Q: What chemical problem does this site pose for a binder?

A: The target is a DUF493 domain-containing protein from Campylobacterota, and the site is mixed. Oily side chains sit among lysines and an arginine, with some acidic groups nearby. A binder must cover the oily parts without leaving charges unanswered. Structures and outcomes here are all computed: each effect rests on how a structure prediction model rates the interface, not on a measurement, so real binding remains unknown.

Q: These are the sequences, each numbered sequentially along its chain.
The target: METINEKLEKEELSYPRQWGFKIIGRDKEKLAAAVKEVLGHKEHLSSPGNASRTGKFHSHNASCHVESKEERDKLFKAFQDHEDVDMVI
The starting nanobody: QVQLQESGGGLVMTGGSLRLSCAVSGRSLDDSIVAWFRQAPGKEREFVSGMLISEGTKYSADSVKDRFTISRDKTKNTVYLQMNSLKPEDTAVYYCAAIYYPFDSSGDLQLLDDYWGQGTQVTVSS

Predicted starting complex, target first:
Amino acid sequence: METINEKLEKEELSYPRQWGFKIIGRDKEKLAAAVKEVLGHKEHLSSPGNASRTGKFHSHNASCHVESKEERDKLFKAFQDHEDVDMVI
Amino acid sequence: QVQLQESGGGLVMTGGSLRLSCAVSGRSLDDSIVAWFRQAPGKEREFVSGMLISEGTKYSADSVKDRFTISRDKTKNTVYLQMNSLKPEDTAVYYCAAIYYPFDSSGDLQLLDDYWGQGTQVTVSS
């Protein structure tokens, strides 16, 4: 399975660099907490996104400096596996 | 105008399998996430599995990730949930949702435009 991040790596991304994640879930406060849990060991940016049309989904933006593709992919998987994060882009 | 139709639910024994379908009409899925949710009686609707359709990226709740597989058929504008090794705790009404996420000119995710099906019942017996 190839993610957007994996496609961009094929386009010769350089590291270290700033990388952004957009996480989607059902509770906006729990999404903010998820960013703190996954990225709390690093300097990072965290800001709420939008609610969906029906109000059943929320998005949240996060970004941080990553040293390598491996670190980026590890963080992506950490978000993907977080119980309060339904999806990460 | 966008309509989602779930099918494939039913009664199945513990350990059995079912394949749910979510057919979407009125709009292409190309720019969407399709996700499955379930709701057991008296409980909140919970996320099961989803896919970013354009990229094929899959998402699954920890409780199902080794048993349920989401897939797509682009020619039928349809998403599937293959449910294996079913347990009584998987009993619920399963809903599909199509979530459209246009980005604004700055690249930010705008309003998530979501559409939901009516649900299909899955019952897993001992």
């Amino acid at each position: 399975m190839e993610t957007i991040n994996e496609k961009l790596e094929k386009e010769e991304l350089s590291y270290p660099r700033q990388w952004g994640f957009k996480i989607i879930g059902r509770d906006k406060e729990k999404l903010a907490a998820a960013v703190k849990e996954v990225l709390g060991h690093k300097e990072h940016l965290s800001s709420p996104g939008n609610a969906s049309r029906t109000g059943k989904f929320h998005s949240h933006n996060a970004s941080c400096h990553v040293e390598s593709k491996e670190e980026r992919d590890k963080l992506f998987k950490a978000f993907q596996d977080h119980e309060d994060v339904d999806m990460v882009i | 105008q966008v309509q989602l139709q779930e099918s494939g639910g039913g009664l199945v024994m513990t350990g059995g399998s079912l394949r749910l379908s979510c057919a979407v009409s009125g709009r292409s899925l190309d720019d969407s996430i399709v996700a499955w949710f379930r709701q057991a009686p008296g409980k909140e609707r919970e996320f099961v599995s989803g896919m970013l359709i354009s990229e094929g990226t899959k998402y699954s709740a920890d409780s199902v990730k080794d048993r349920f597989t989401i897939s797509r058929d682009k020619t039928k504008n349809t998403v599937y949930l293959q449910m294996n090794s079913l347990k009584p705790e998987d009993t619920a009404v399963y809903y599909c949702a199509a979530i459209y996420y246009p980005f604004d000119s700055s690249g930010d995710l705008q309003l998530l435009d979501d559409y939901w099906g009516q649900g299909t019942q899955v019952t897993v017996s001992s």
The starting design has no reliable predicted pose, so its contacts can't be read. The first design makes two CDR3 edits, p.Asp108Asn/p.Asp114Glu. Describe the change in predicted affinity.

A: Predicted affinity falls, and the parent sequence stays as it is. The variant has no dependable pose either, so no contact explains the drop, and the two edits can't be separated.

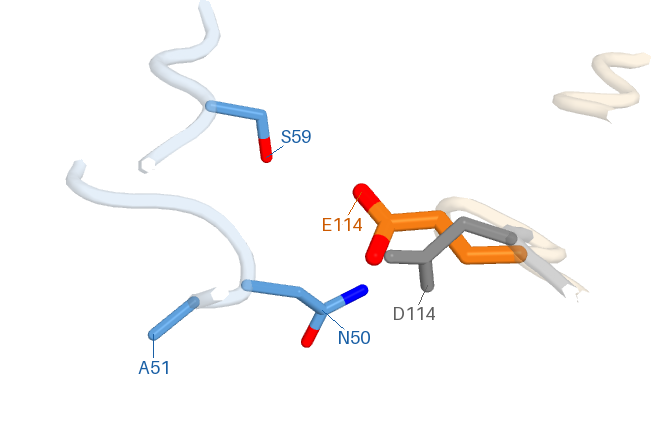
Close-up of p.Asp114Glu, with the old binder laid onto the new pose: old side chain gray, new one orange, and target residues Asn50, Ala51 and Ser59 blue. Only one of the repeated predictions is pictured each time, with dashes for its possible hydrogen bonds; the text counts only contacts that most of the models share.

Q: Next is p.Tyr115Gln, at the end of CDR3, again with no readable contacts beforehand. Does it reduce the binder's predicted affinity for the target?

A: Yes, affinity is predicted to decrease, so Tyr115 stays. The edit swaps an aromatic ring for a polar amide, but without a trustworthy pose the reason stays open.

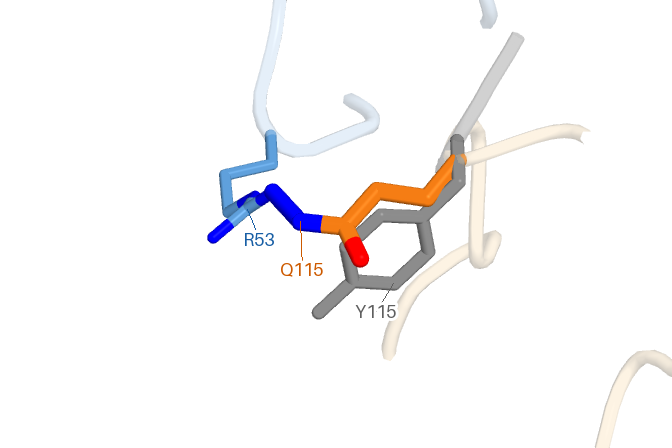
Close-up of p.Tyr115Gln near target Arg53.

Q: p.Phe103Tyr adds a hydroxyl to a CDR3 ring whose contacts are also unknown. What does it do to predicted binding?

A: It strengthens binding, by prediction, and becomes part of the parent sequence. Binder Tyr103 now lies against target Lys22. With no earlier contacts to compare, what the hydroxyl contributes is unclear.

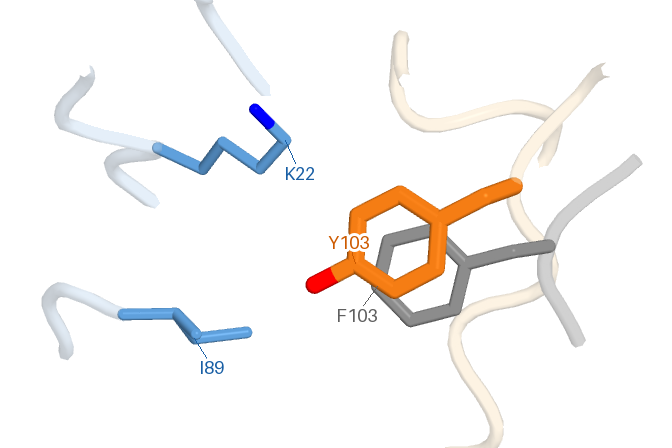
Close-up of p.Phe103Tyr, with target residues Lys22 and Ile89.

Q: The parent sequence now has a readable interface. In it, the side chain of binder Asp114, in CDR3, hydrogen-bonds to target Ser52 and Thr54 and to the backbone of Arg53 and Thr54. It also touches Thr54 and Phe57. How does p.Asp114Tyr look for predicted binding?

A: Poor; binding is predicted to deteriorate by a wide margin, and Asp114 is kept. The variant has no reliable pose. A likely reason is that a bulky ring can't replace a small, charged carboxylate in that hydrogen-bond network.

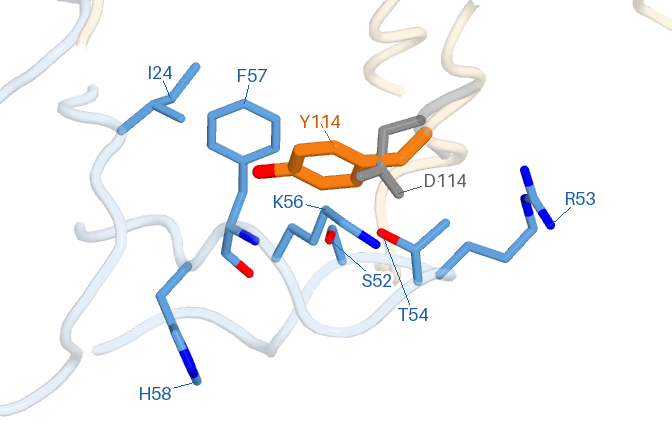
Close-up of p.Asp114Tyr, laid onto the earlier design's pose, with target residues Ile24, Ser52, Arg53, Thr54, Lys56, Phe57 and His58.

Q: Binder Tyr59, in CDR2, rests against target Gln80, Met87 and Val88, and its side chain hydrogen-bonds to the backbone of Val88. Is p.Tyr59Val harmful or helpful to the predicted complex with the target?

A: Harmful, according to the prediction, so Tyr59 stays. The model no longer gives a dependable pose. Valine is smaller and has no hydroxyl, so it probably loses both the coverage and the hydrogen bond.

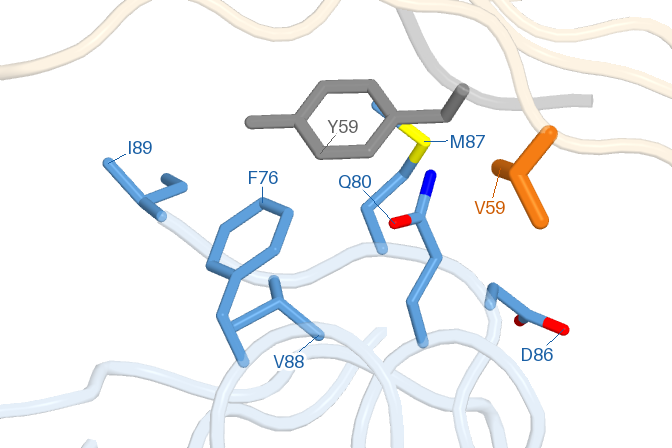
Close-up of p.Tyr59Val, with target residues Phe76, Gln80, Asp86, Met87, Val88 and Ile89.

Q: p.Tyr59Phe is a finer test at the same place, because it keeps the ring and removes only the hydroxyl. Going by the prediction, would you keep the variant or drop it?

A: Drop it; binding is predicted to suffer, and the pose is again unreliable. The ring alone doesn't seem to be enough, which suggests that the hydrogen bond to target Val88 matters.

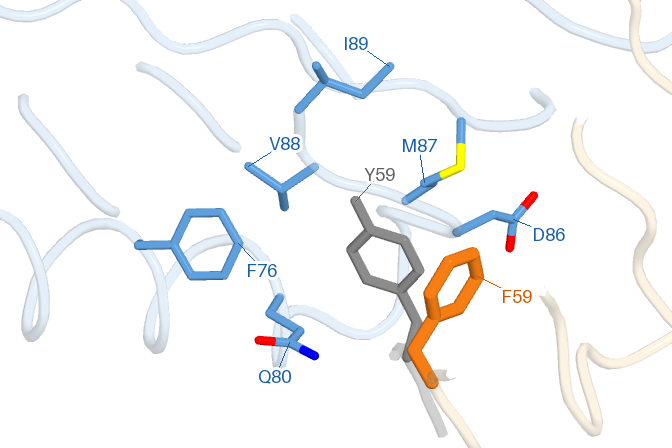
Close-up of p.Tyr59Phe, with target residues Phe76, Gln80, Asp86, Met87, Val88 and Ile89.

Q: Now a pair, p.Ile33Tyr/p.Ser54Arg. Binder Ile33, in CDR1, sits against target Met87 and Ile89, while Ser54, in CDR2, has no steady contact with the target. Describe the change in predicted affinity.

A: Predicted affinity falls sharply, and neither edit is carried forward. No dependable pose remains. The larger, more polar tyrosine may fit the oily spot badly, but the new arginine could equally be at fault.

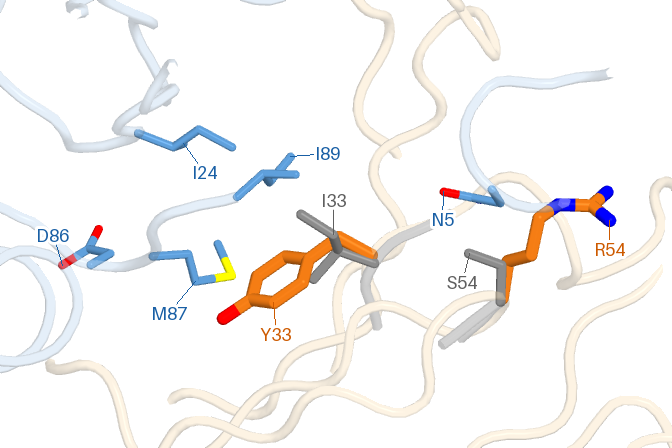
Close-up of p.Ile33Tyr/p.Ser54Arg, laid onto the earlier design's pose, with target residues Asn5, Ile24, Asp86, Met87 and Ile89.

Q: Another pair is p.Tyr59Val/p.Leu109Lys. Tyr59 has the contacts already described, and binder Leu109, in CDR3, lies against target Lys22. Does the pair reduce the binder's predicted affinity for the target?

A: Yes, affinity is predicted to decrease, and the parent sequence is unchanged. The pose is lost. p.Tyr59Val already does harm alone, so the share due to Lys109 is unknown, though a lysine facing target Lys22 would be expected to repel it.

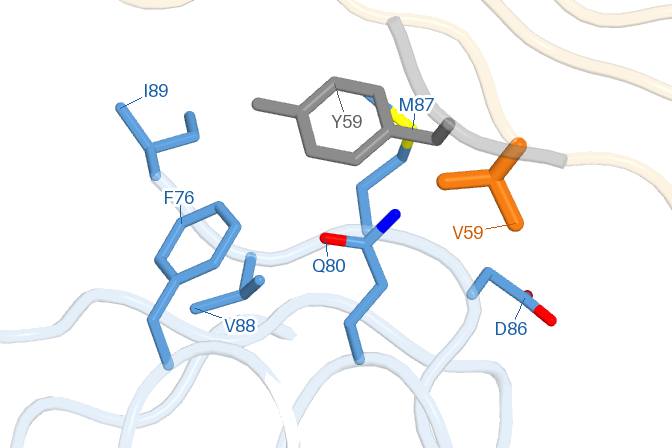
Close-up of p.Tyr59Val from the paired design, with target residues Phe76, Gln80, Asp86, Met87, Val88 and Ile89.

Q: The next pair is in CDR3: p.Tyr103Val/p.Asp113Glu. Tyr103 rests on target Lys22, and Asp113 forms a salt bridge with target Arg53. What does the pair do to predicted binding?

A: It strengthens binding greatly, by prediction, and both edits join the parent sequence. Yet Val103 only grazes Lys22 and Glu113 only grazes Arg53, while binder Leu109 gains contact with target Ile24. These contacts don't account for so large a gain, and the credit can't be divided.

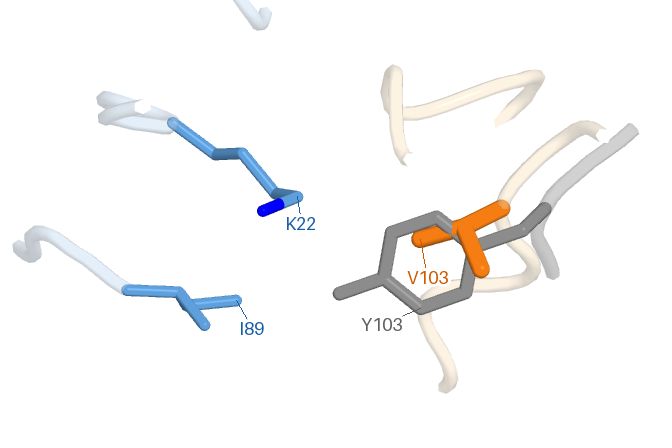
Close-up of p.Tyr103Val, with target residues Lys22 and Ile89.

Q: p.Pro102His changes a CDR3 residue that has no steady contact with the target. How does it look for predicted binding?

A: Promising: binding is predicted to improve, and His102 is carried forward. It has no steady target contact either. Elsewhere, binder Ala97 now meets target Phe57, but Ile33 and Tyr101 leave Ile89, and Gly107 loses a backbone hydrogen bond to Lys22. Binder Asp62 and Lys65 also end up near like charges, target Asp81 and Lys77. The contacts don't explain the gain.

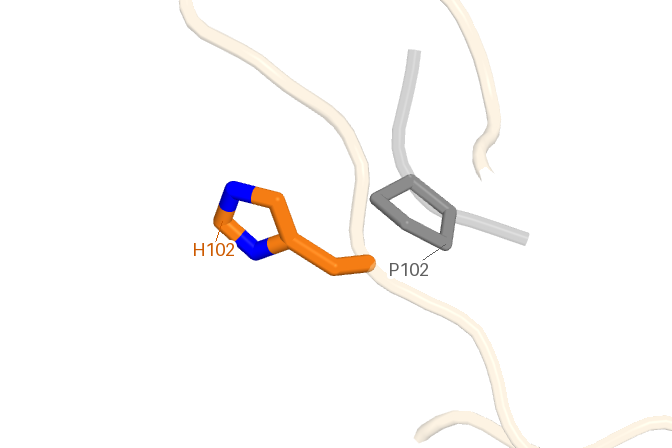
Close-up of p.Pro102His, where no target residue is close enough to be drawn.

Q: In this parent sequence, binder Asp114 keeps its hydrogen bonds to target Ser52, Arg53 and Thr54, and touches Ser52, Thr54 and Phe57. Is p.Asp114Pro harmful or helpful to the predicted complex with the target?

A: Harmful, and severely so by prediction; Asp114 remains. No reliable pose survives. Proline's side chain has no charge and can't hydrogen-bond, so it probably can't do the aspartate's work.

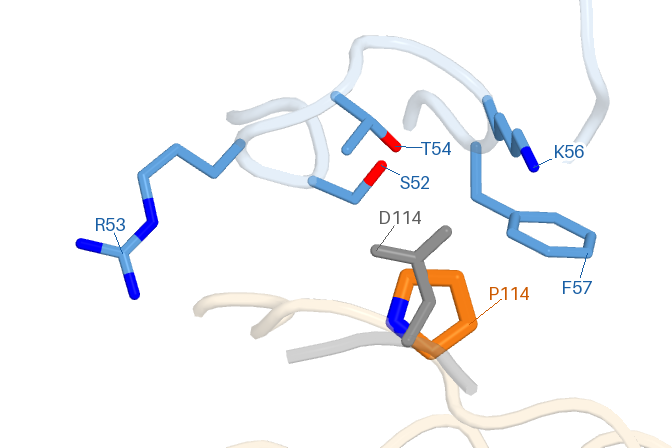
Close-up of p.Asp114Pro, with target residues Ser52, Arg53, Thr54, Lys56 and Phe57.

Q: Binder Leu112, in CDR3, joins target Arg53 through a hydrogen bond between the two backbones. On the prediction, would you keep the p.Leu112Pro variant or drop it?

A: Drop it; binding is predicted to suffer badly. Pro112 makes only slight contact with Arg53. Binder Asp108 also loses its salt bridge with target Lys22, and the backbone hydrogen bonds from Leu109 to Lys22 and from Leu111 to Asn50 disappear. Proline lacks the backbone N–H of other residues and is stiffer, which may upset this stretch of the loop.

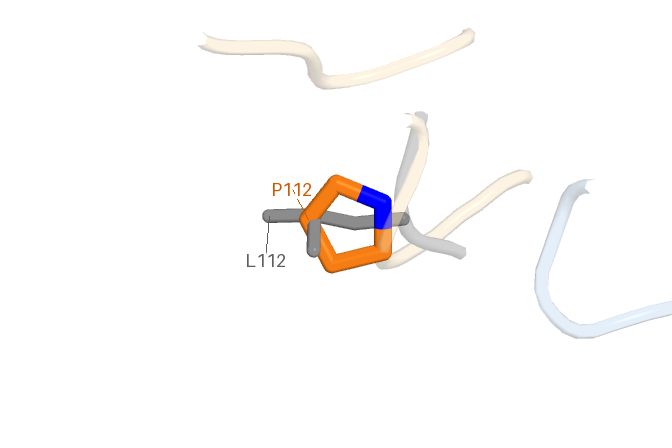
Close-up of p.Leu112Pro, where no target residue is close enough to be drawn.

Q: The side chain of binder Leu111, in CDR3, covers target Ser52, Phe57, His58 and Ser59, and its backbone hydrogen-bonds to Asn50. Describe the change in predicted affinity resulting from p.Leu111Asp.

A: Predicted affinity falls steeply, so Leu111 stays. Asp111 still hydrogen-bonds to Asn50, but the pose shifts, and contacts by binder Ala97, Asp108 and Leu109 are lost. A charged side chain is probably a poor substitute for an oily one beside Phe57.

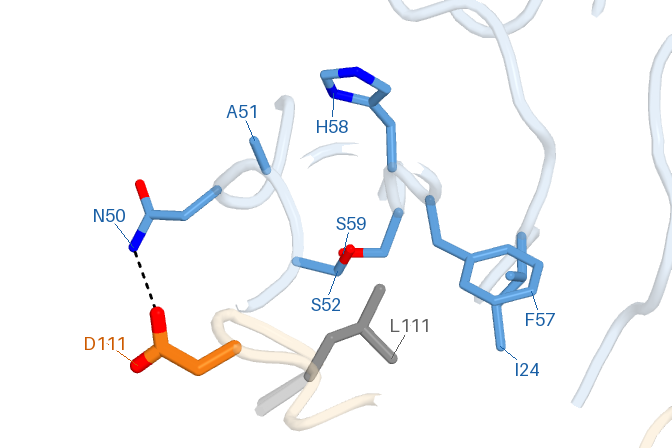
Close-up of p.Leu111Asp, with target residues Ile24, Asn50, Ala51, Ser52, Phe57, His58 and Ser59.

Q: Binder Ile33, in CDR1, now touches only target Met87. Does p.Ile33Pro reduce the binder's predicted affinity for the target?

A: Yes, affinity is predicted to decrease a great deal, and Ile33 is retained. Pro33 still touches Met87, but binder Phe47 no longer does, and Asp108 loses its salt bridge with Lys22. The stiffer proline may disturb the binder's shape; its own contact doesn't explain the loss.

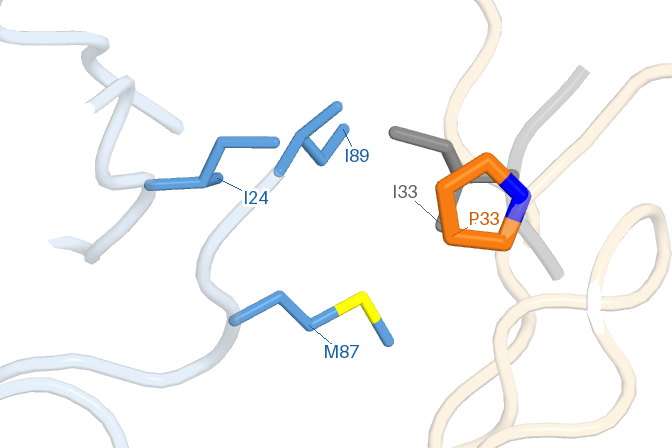
Close-up of p.Ile33Pro, with target residues Ile24, Met87 and Ile89.

Q: p.Glu113Trp/p.Asp114Trp replaces two neighbouring CDR3 acids. Glu113 now forms a full salt bridge with target Arg53, and Asp114 has the hydrogen bonds already described. What does the pair do to predicted binding?

A: It weakens binding severely, by prediction, and both acids are kept. The pose becomes unreliable. Two large neutral rings probably can't replace acids beside an arginine, though the pair doesn't show which loss matters more.

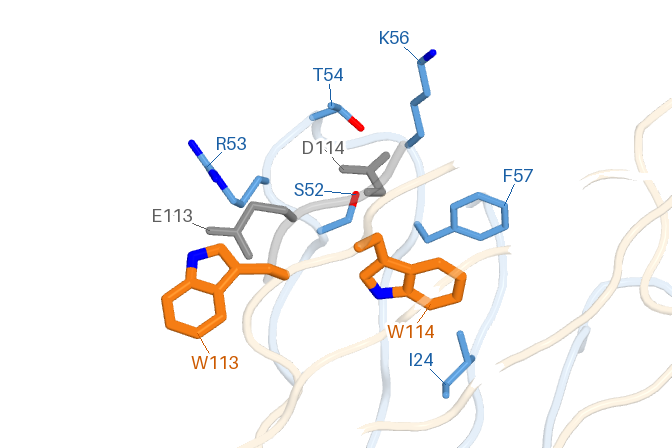
Close-up of p.Glu113Trp/p.Asp114Trp, with target residues Ile24, Ser52, Arg53, Thr54, Lys56 and Phe57.

Q: In p.Glu55Asp/p.Leu109Gln, binder Glu55, in CDR2, touches target Ile4. Leu109, in CDR3, lies along Lys22 and hydrogen-bonds to it through its backbone. How does the pair look for predicted binding?

A: Poor; binding is predicted to deteriorate, and the parent sequence stands. Gln109 keeps both Lys22 contacts, while the shorter Asp55 no longer reaches Ile4. Binder Asp114 also loses its hydrogen bond to the backbone of Arg53. Which edit is responsible remains open.

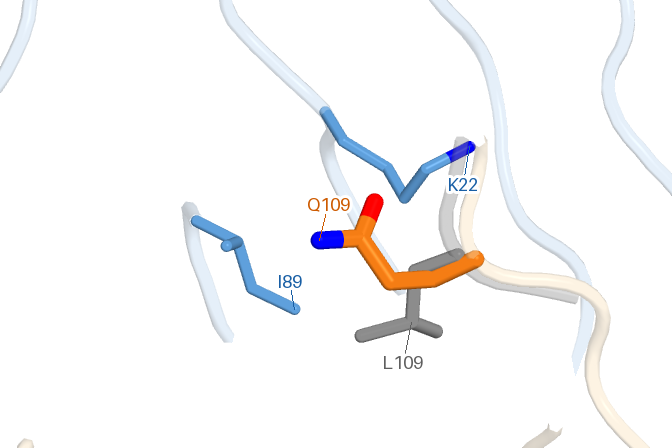
Close-up of p.Leu109Gln, with target residues Lys22 and Ile89.

Q: p.Asp114Tyr comes up again, this time in the improved parent sequence, where Asp114 has the same hydrogen-bond partners. Is it harmful or helpful to the predicted complex with the target?

A: Harmful, again by a wide predicted margin, and again without a dependable pose. The earlier inference still fits: tyrosine is too large and lacks the negative charge.

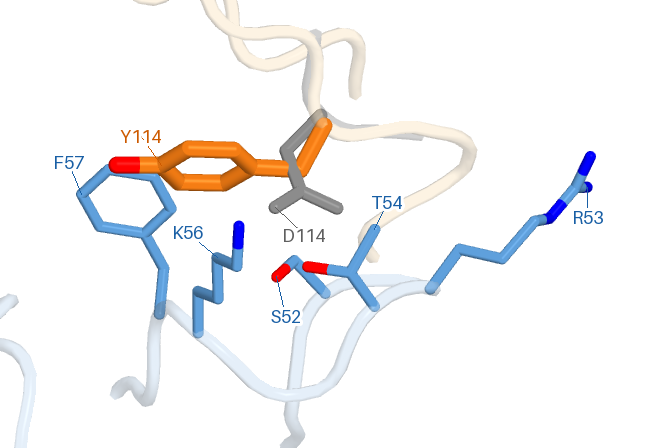
Close-up of p.Asp114Tyr, laid onto the earlier design's pose, with target residues Ser52, Arg53, Thr54, Lys56 and Phe57.

Q: In p.Ile99Pro/p.Leu112Gln, both edits are in CDR3. Ile99 sits against target Phe57, and Leu112 makes the backbone hydrogen bond with Arg53. On the prediction, would you keep the variant or drop it?

A: Drop it; binding is predicted to suffer heavily, and the pose is lost. Exchanging an oily side chain for a polar one, or adding a stiff proline, could each be to blame.

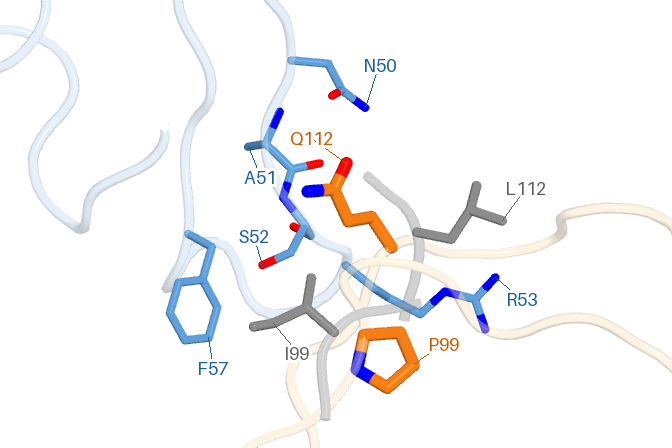
Close-up of p.Ile99Pro/p.Leu112Gln, laid onto the earlier design's pose, with target residues Asn50, Ala51, Ser52, Arg53 and Phe57.

Q: Which design is best overall?

A: The one carrying p.Pro102His, p.Phe103Val (reached by way of tyrosine) and p.Asp113Glu. It is predicted to be far better than the start, with a confident interface.
The best design: QVQLQESGGGLVMTGGSLRLSCAVSGRSLDDSIVAWFRQAPGKEREFVSGMLISEGTKYSADSVKDRFTISRDKTKNTVYLQMNSLKPEDTAVYYCAAIYYHVDSSGDLQLLEDYWGQGTQVTVSS

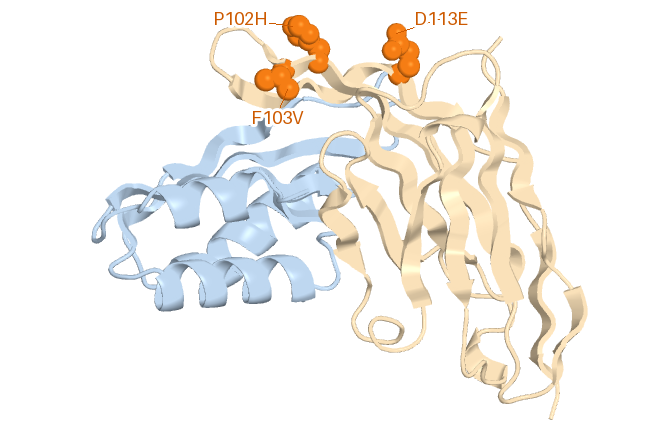
The whole final complex, with the target pale blue, the binder pale orange, and the side chains that differ from the start as orange spheres.

Q: What does this target want from a binder?

A: The predictions favor a CDR3 that pairs acids with the target's basic residues and oily side chains with its oily ones. Asp114 is the clearest case: every replacement tried does worse, alone or in a pair, so keep a small acid there for Ser52, Arg53 and Thr54. An acid at 113 suits Arg53, but the preference for glutamate over aspartate was seen only together with Val103. Asp108 answers Lys22.

Leu111 should stay oily over Phe57, and Ile99 probably should too, though it was tested only in a pair. Avoid proline at 112, where the backbone meets Arg53. In CDR2, keep Tyr59 whole, since the ring without its hydroxyl does worse. In CDR1, keep Ile33 against Met87; proline does badly there, and tyrosine failed only alongside another edit.

His102 helps for reasons the contacts don't show. Binder Asp62 and Lys65 sit near like charges on the target, which makes them reasonable places to look next, although neither has been tested.